Interviewer: How does a nanobody grip a patch of strands and loops where greasy side chains mix with charged ones? The target is the head-to-tail stopper, or possibly one domain of it.

Target sequence: MIHIPFTGNLAAQRRITTVHRIDVTEHGADPGADARVQLKDTDSNGVLLCDIRLAPKESRHIAFSPPLYFPAGVYLQVSAGTVRGSVTGE

Starting nanobody, numbered sequentially like the target: QVQLQESGGGLVQAGGSLRLSCAASERISSFKSMGWFRQAPGREREFLAQILIKTGPSYYAESVKDRTTISRDNAKNTVYLEMNNLNADDTGIYFCAASRSMGIGYPDDFDYWGQGTQVTVSS

Predicted structure:
């Protein structure tokens, strides 16, 4: 099980093909803003497999059962706002 | 015109279980996901569970994940919600929803909604 922190786009993680959990918080300057995090297979042009919205100052803890499968490795894009979080997978 | 029809609601004793069904008017494989929400009187609509139709992964709200299961039957165009160990806080209207997007857990990402089915938990 690998835990990878992020504060922006997460470069392609070719050796991580299953994502068990995503923990993410909107972390912009007070009062915060809407944020959006997208998990894609391979790279920024890859298949979108998970799309996460966050309200200002919201934290989300998203676990999948069974884990999400990224055949060529997980790529994470912060498409709006400012966040901090981690991806847990293997 | 997509139609979602919930069934299986009604009166349930505290500590009991519920099993809801949601029949879709088209093949559920046309959706990216389906899910369940509920709304208690005087409260905001609350996310419960979501299943990604093509690949099968499920996501659950933390407050209910230990006693809740979402499942699907593609042949019957139906998604199910099973919830055990019910209590009075589980009383409300339960809604089925479907999405053509990969949005997770947010009602604004769901394109189609059923009319809801009432579940009442008696003590």
């Amino acid at each position: 099980m690998i835990h990878i922190p992020f504060t922006g786009n997460l470069a392609a993680q070719r050796r991580i093909t299953t994502v068990h959990r995503i923990d993410v918080t909107e972390h912009g300057a007070d009062p915060g803003a809407d944020a959006r995090v997208q998990l894609k297979d391979t790279d920024s042009n890859g298949v979108l497999l998970c799309d996460i919205r966050l309200a200002p100052k919201e934290s989300r803890h998203i676990a999948f059962s069974p884990p999400l499968y990224f055949p060529a490795g997980v790529y994470l894009q912060v498409s709006a706002g400012t966040v901090r979080g981690s991806v847990t997978g293997e | 015109q997509v139609q979602l029809q919930e069934s299986g609601g009604g009166l349930v004793q505290a500590g009991g279980s519920l099993r809801l069904s949601c029949a879709a008017s088209e093949r559920i494989s046309s959706f990216k996901s389906m899910g369940w929400f509920r709304q208690a009187p005087g409260r905001e609509r609350e996310f419960l569970a979501q299943i990604l139709i093509k690949t099968g992964p499920s996501y659950y709200a933390e407050s209910v994940k230990d006693r809740t299961t979402i499942s699907r039957d593609n042949a019957k165009n139906t998604v199910y919600l099973e919830m055990n160990n019910l209590n009075a806080d589980d009383t409300g209207i339960y809604f089925c929803a479907a999405s053509r997007s990969m949005g997770i857990g947010y009602p604004d990402d769901f394109d189609y909604w059923g009319q809801g089915t009432q579940v009442t938990v008696s003590s």

Designer: It has to cover the greasy parts while giving polar groups partners. The structures and all effects on binding here are computational judgments, not measurements. Each design is compared with the parent sequence, the best so far.

Interviewer: Binder Leu52 in CDR2 grazes target Leu49 and Leu68. Met102 in CDR3 rests on target Leu48 and Leu49 and makes a backbone hydrogen bond with Asp51. True or false: L52S with M102L would boost affinity.

Designer: False; predicted affinity drops sharply, and no reliable pose emerges. Either mutation could disturb the greasy contact around Leu49.

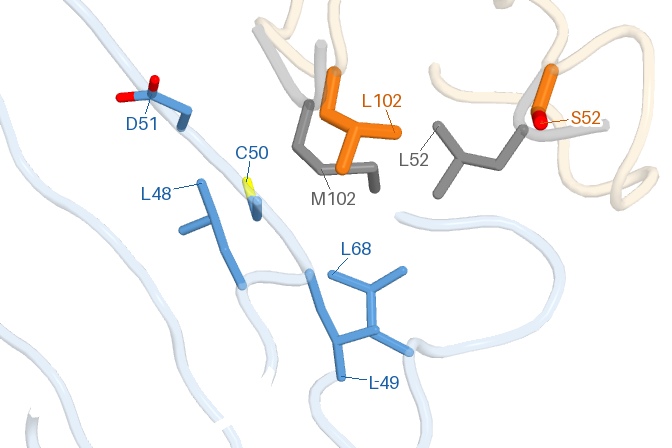
L52S and M102L near target Leu48, Leu49 and Leu68, with old side chains gray, new ones orange and target residues blue. In every panel, a dashed line is a polar contact in that particular model; the text follows the consensus of the predictions, so the two can differ.

Interviewer: Binder Tyr106 in CDR3 lies against target Arg53, Glu58 and Arg60, hydrogen bonding to Glu58 and the Ala55 backbone. How would Y106D plus M102R change the interaction?

Designer: It is predicted to weaken greatly, leaving the binder's placement uncertain. Arginine puts charge beside leucines and aspartate removes a ring, but their effects can't be separated here.

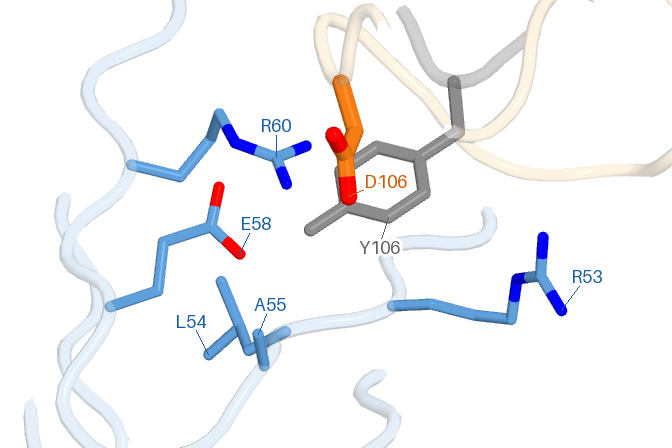
Y106D with target Arg53, Glu58 and Arg60.

Interviewer: Binder Pro57 in CDR2 touches target Phe64 and Leu68. Ile104 in CDR3 touches target Ile62 and Phe64, and its backbone bonds to Asp51 and Arg60. Could P57V with I104T give a tighter hold?

Designer: No, the modelled hold is far looser, without a dependable pose. Threonine may be too polar for that patch, though neither mutation is isolated.

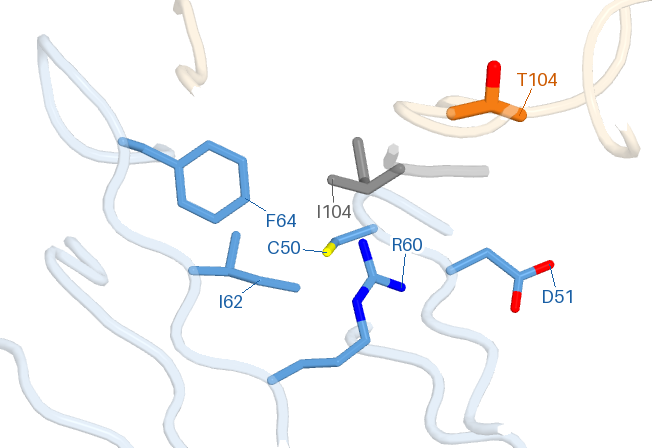
I104T, overlaid on the parent's pose, with target Asp51, Ile62 and Phe64.

Interviewer: If Y106D alone replaced the tyrosine against target Arg53 and Arg60, would the complex be more or less stable?

Designer: Much less stable, in the prediction, with no trustworthy arrangement. Despite the nearby arginines, aspartate probably can't replace the ring's packing, and Glu58 may repel it.

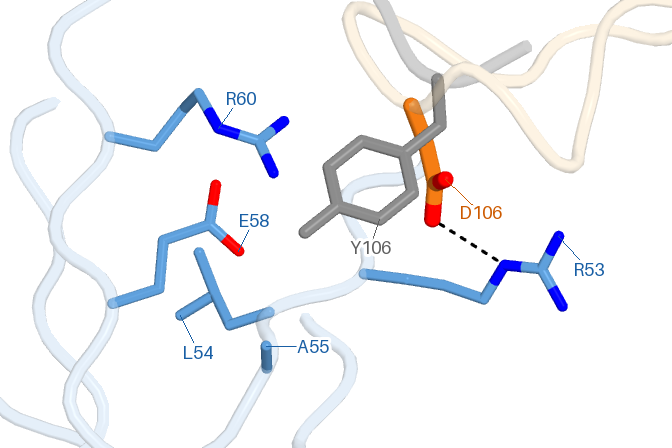
Y106D beside target Arg53, Ala55, Glu58 and Arg60.

Interviewer: Binder Tyr59 in CDR2 leans on target Ile62 and Phe64. True or false: Y59N would raise affinity.

Designer: False; computed affinity falls steeply and the pose is unresolved. A small polar amide presumably covers those hydrophobic residues poorly.

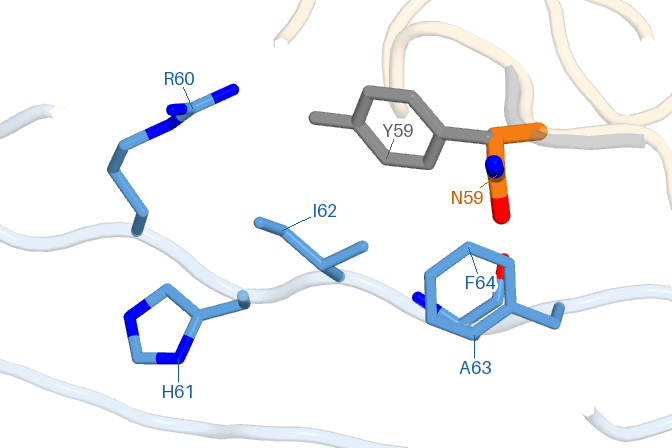
Y59N, overlaid on the parent's pose, with target Ile62 and Phe64.

Interviewer: Binder Gly103 in CDR3 just brushes target Asp51. How would G103P, with Y106L replacing the ring by Glu58, affect the interaction?

Designer: It would be much weaker, the prediction says, with no settled pose. Proline restricts the backbone and leucine lacks tyrosine's hydroxyl; either could matter.

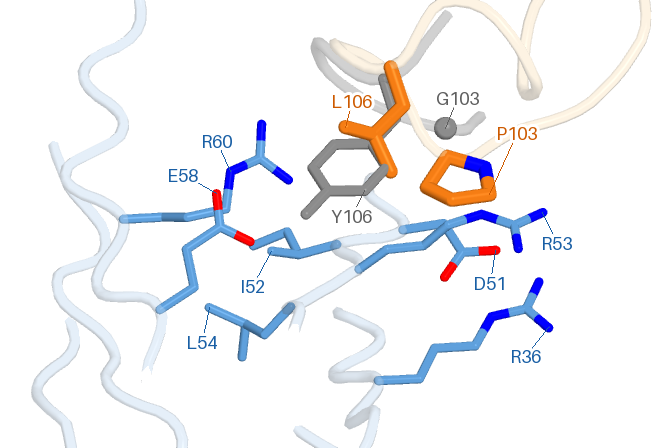
G103P and Y106L, overlaid on the parent's pose, with target Asp51, Arg53 and Glu58.

Interviewer: Binder Ser58 in CDR2 shares a backbone hydrogen bond with target Ser65. Could S58R tighten the hold?

Designer: Yes, the predicted hold is far tighter, and S58R joins the parent sequence. Arg58 keeps that bond and adds no contact, so the contacts don't explain the gain.

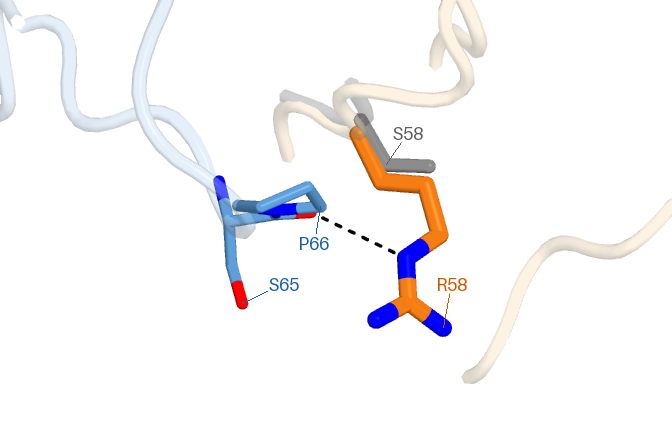
S58R with target Ser65 and Pro66.

Interviewer: Binder Gly56 in CDR2 skims target Ser65 and Pro66. With G56L, would the complex be more or less stable?

Designer: Far less stable, as modelled. Leucine makes the same faint contacts, which explains little. Perhaps the loop needs glycine's flexibility.

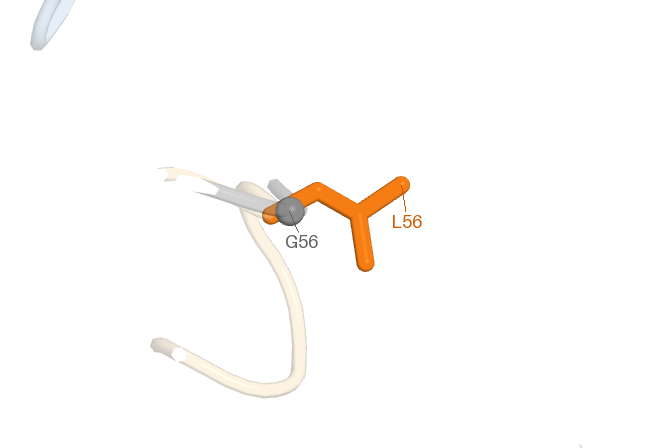
G56L in close-up, with no target residue near enough to draw.

Interviewer: True or false: M102L, at the contact with target Leu48 and Leu49, plus Y106S, at the contact with Arg53 and Glu58, would improve affinity.

Designer: False; expected affinity plunges, and no credible pose appears. Serine likely can't reach as far as tyrosine, but leucine may contribute too.

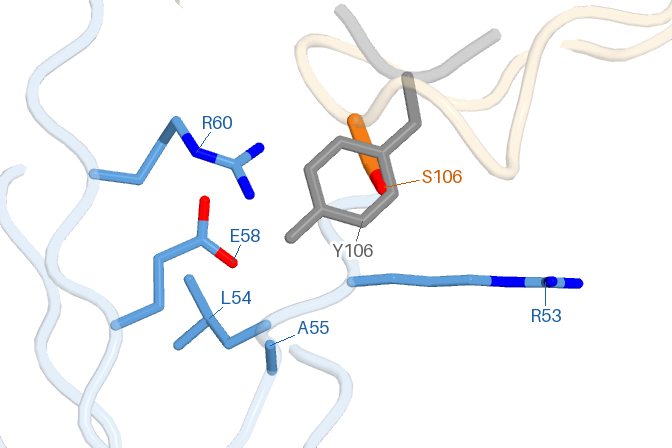
Y106S with target Arg53, Glu58 and Arg60.

Interviewer: What would G103K do to the interaction, given the glycine's light contact with target Asp51?

Designer: Weaken it greatly, by prediction, with the pose in doubt. Lysine could in principle pair with Asp51, but there may be no room for it.

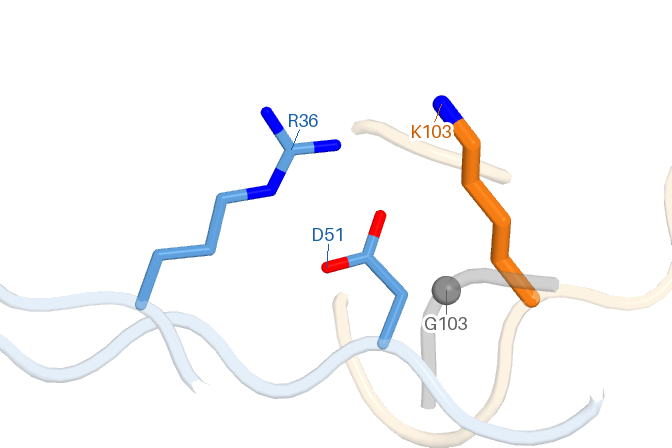
G103K with target Arg36 and Asp51.

Interviewer: Could G103H, at that same spot by target Asp51, hold on more tightly?

Designer: No, the computed hold is much looser and the placement unreliable. A ring may crowd the neighboring backbone bonds.

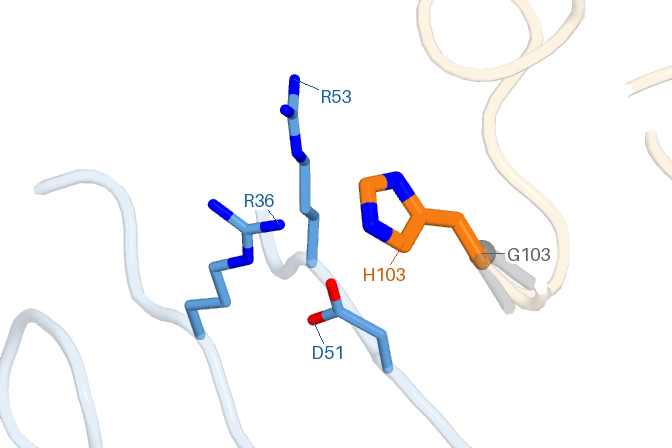
G103H with target Arg36, Asp51 and Arg53.

Interviewer: If G103N replaced that glycine next to target Asp51, would stability rise or fall?

Designer: Predicted stability falls a long way. Asn103 still only grazes Asp51. Binder Ile104 gains contact with target Cys50, but Tyr106 loses both hydrogen bonds and its packing against Glu58. That suggests a side chain here shifts the loop.

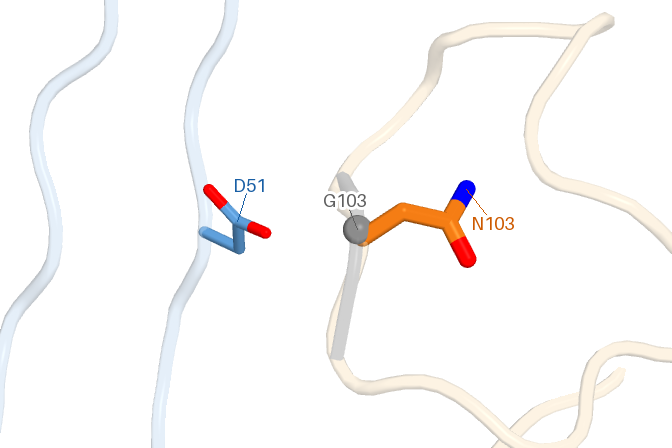
G103N with target Asp51.

Interviewer: Binder Arg58 bonds to the target's Ser65 backbone, and Ile104 sits against Ile62 and Phe64. True or false: R58T with I104F would increase affinity.

Designer: False; modelled affinity is far lower, with no convincing pose. The design gives up the helpful arginine, and phenylalanine may be too bulky; either could be responsible.

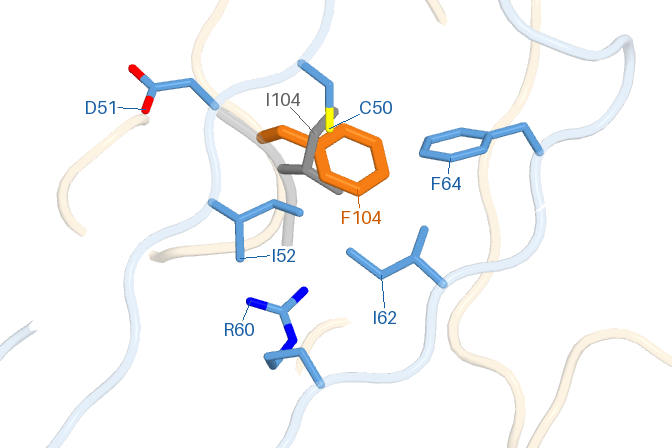
I104F with target Asp51, Ile62 and Phe64.

Interviewer: Binder Pro57 and Ile104 both touch target Phe64. How would P57V with I104N alter the interaction?

Designer: It is expected to weaken severely, and the pose is undetermined. As with threonine, polarity at 104 is a plausible cause, but unproven.

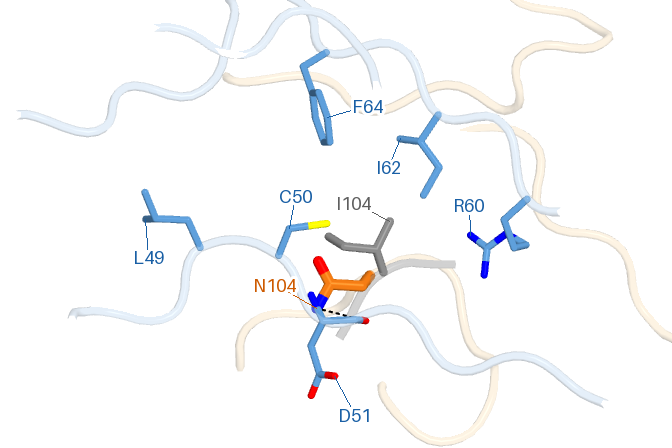
I104N with target Asp51, Ile62 and Phe64.

Interviewer: Could P57V with Y59V give a firmer hold? The binder's proline meets target Phe64 and Leu68, and its tyrosine meets Ile62 and Phe64.

Designer: Yes, the predicted hold is tighter, and both enter the parent sequence. Val57 keeps proline's contacts and adds Pro66. Val59 keeps tyrosine's, while Ile104 loses Phe64. Valines suit strands and greasy surfaces, though neither earns the credit alone. This suggests that 59 needs hydrophobicity more than a ring, and that the earlier P57V losses owed more to position 104.

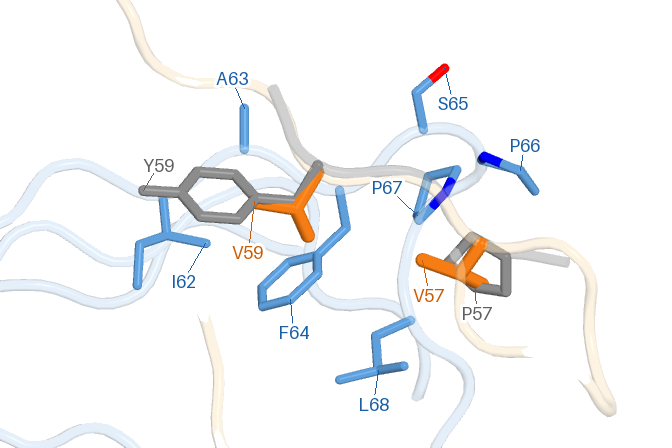
P57V and Y59V with target Ile62, Phe64, Pro66 and Leu68.

Interviewer: If L52G removed the binder's light contact with target Leu49 and Leu68, and Y106W replaced the ring bonded to Glu58, would the complex be more or less stable?

Designer: Much less stable, as computed, with no secure pose. Tryptophan is larger and lacks the hydroxyl, while glycine may loosen CDR2. The two effects can't be told apart.

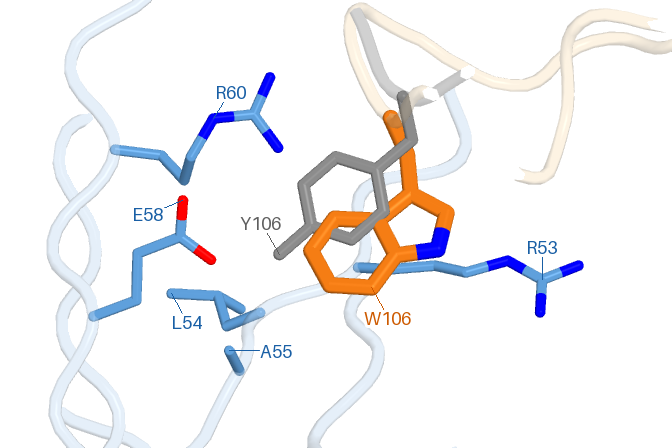
Y106W with target Arg53, Ala55, Glu58 and Arg60.

Interviewer: Which design comes out best overall?

Designer: The one carrying P57V, S58R and Y59V. It is predicted to bind far better than the start, with a confidently modelled interface.

Its sequence: QVQLQESGGGLVQAGGSLRLSCAASERISSFKSMGWFRQAPGREREFLAQILIKTGVRVYAESVKDRTTISRDNAKNTVYLEMNNLNADDTGIYFCAASRSMGIGYPDDFDYWGQGTQVTVSS

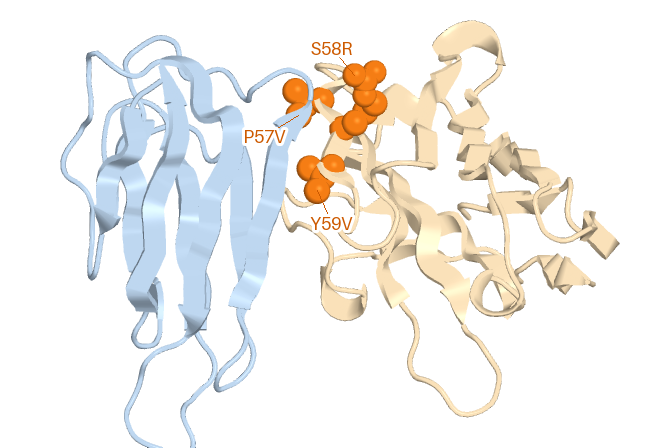
The final complex, with the target pale blue, the binder pale orange and mutated side chains as orange spheres.

Interviewer: So what does this target want from a binder?

Designer: The predictions favor hydrophobic cover on its greasy patches: binder Val57 and Val59 over target Ile62, Phe64, Pro66 and Leu68, Ile104 on Ile62, and Met102 on Leu48 and Leu49. Backbone hydrogen bonds tie binder Arg58 to Ser65, Met102 to Asp51, and Ile104 to Asp51 and Arg60. Arginine beats serine at 58, for reasons unclear. At the charged patch, they favor Tyr106, packing against target Arg53, Glu58 and Arg60 and hydrogen bonding to Glu58 and Ala55, with binder Asp109 forming a salt bridge to Arg53.

They argue against replacing binder Gly56 or Gly103, putting asparagine at 59, or putting aspartate at 106. Keeping Leu52, Met102 and Ile104 also looks safer, though those were only ever changed alongside another mutation.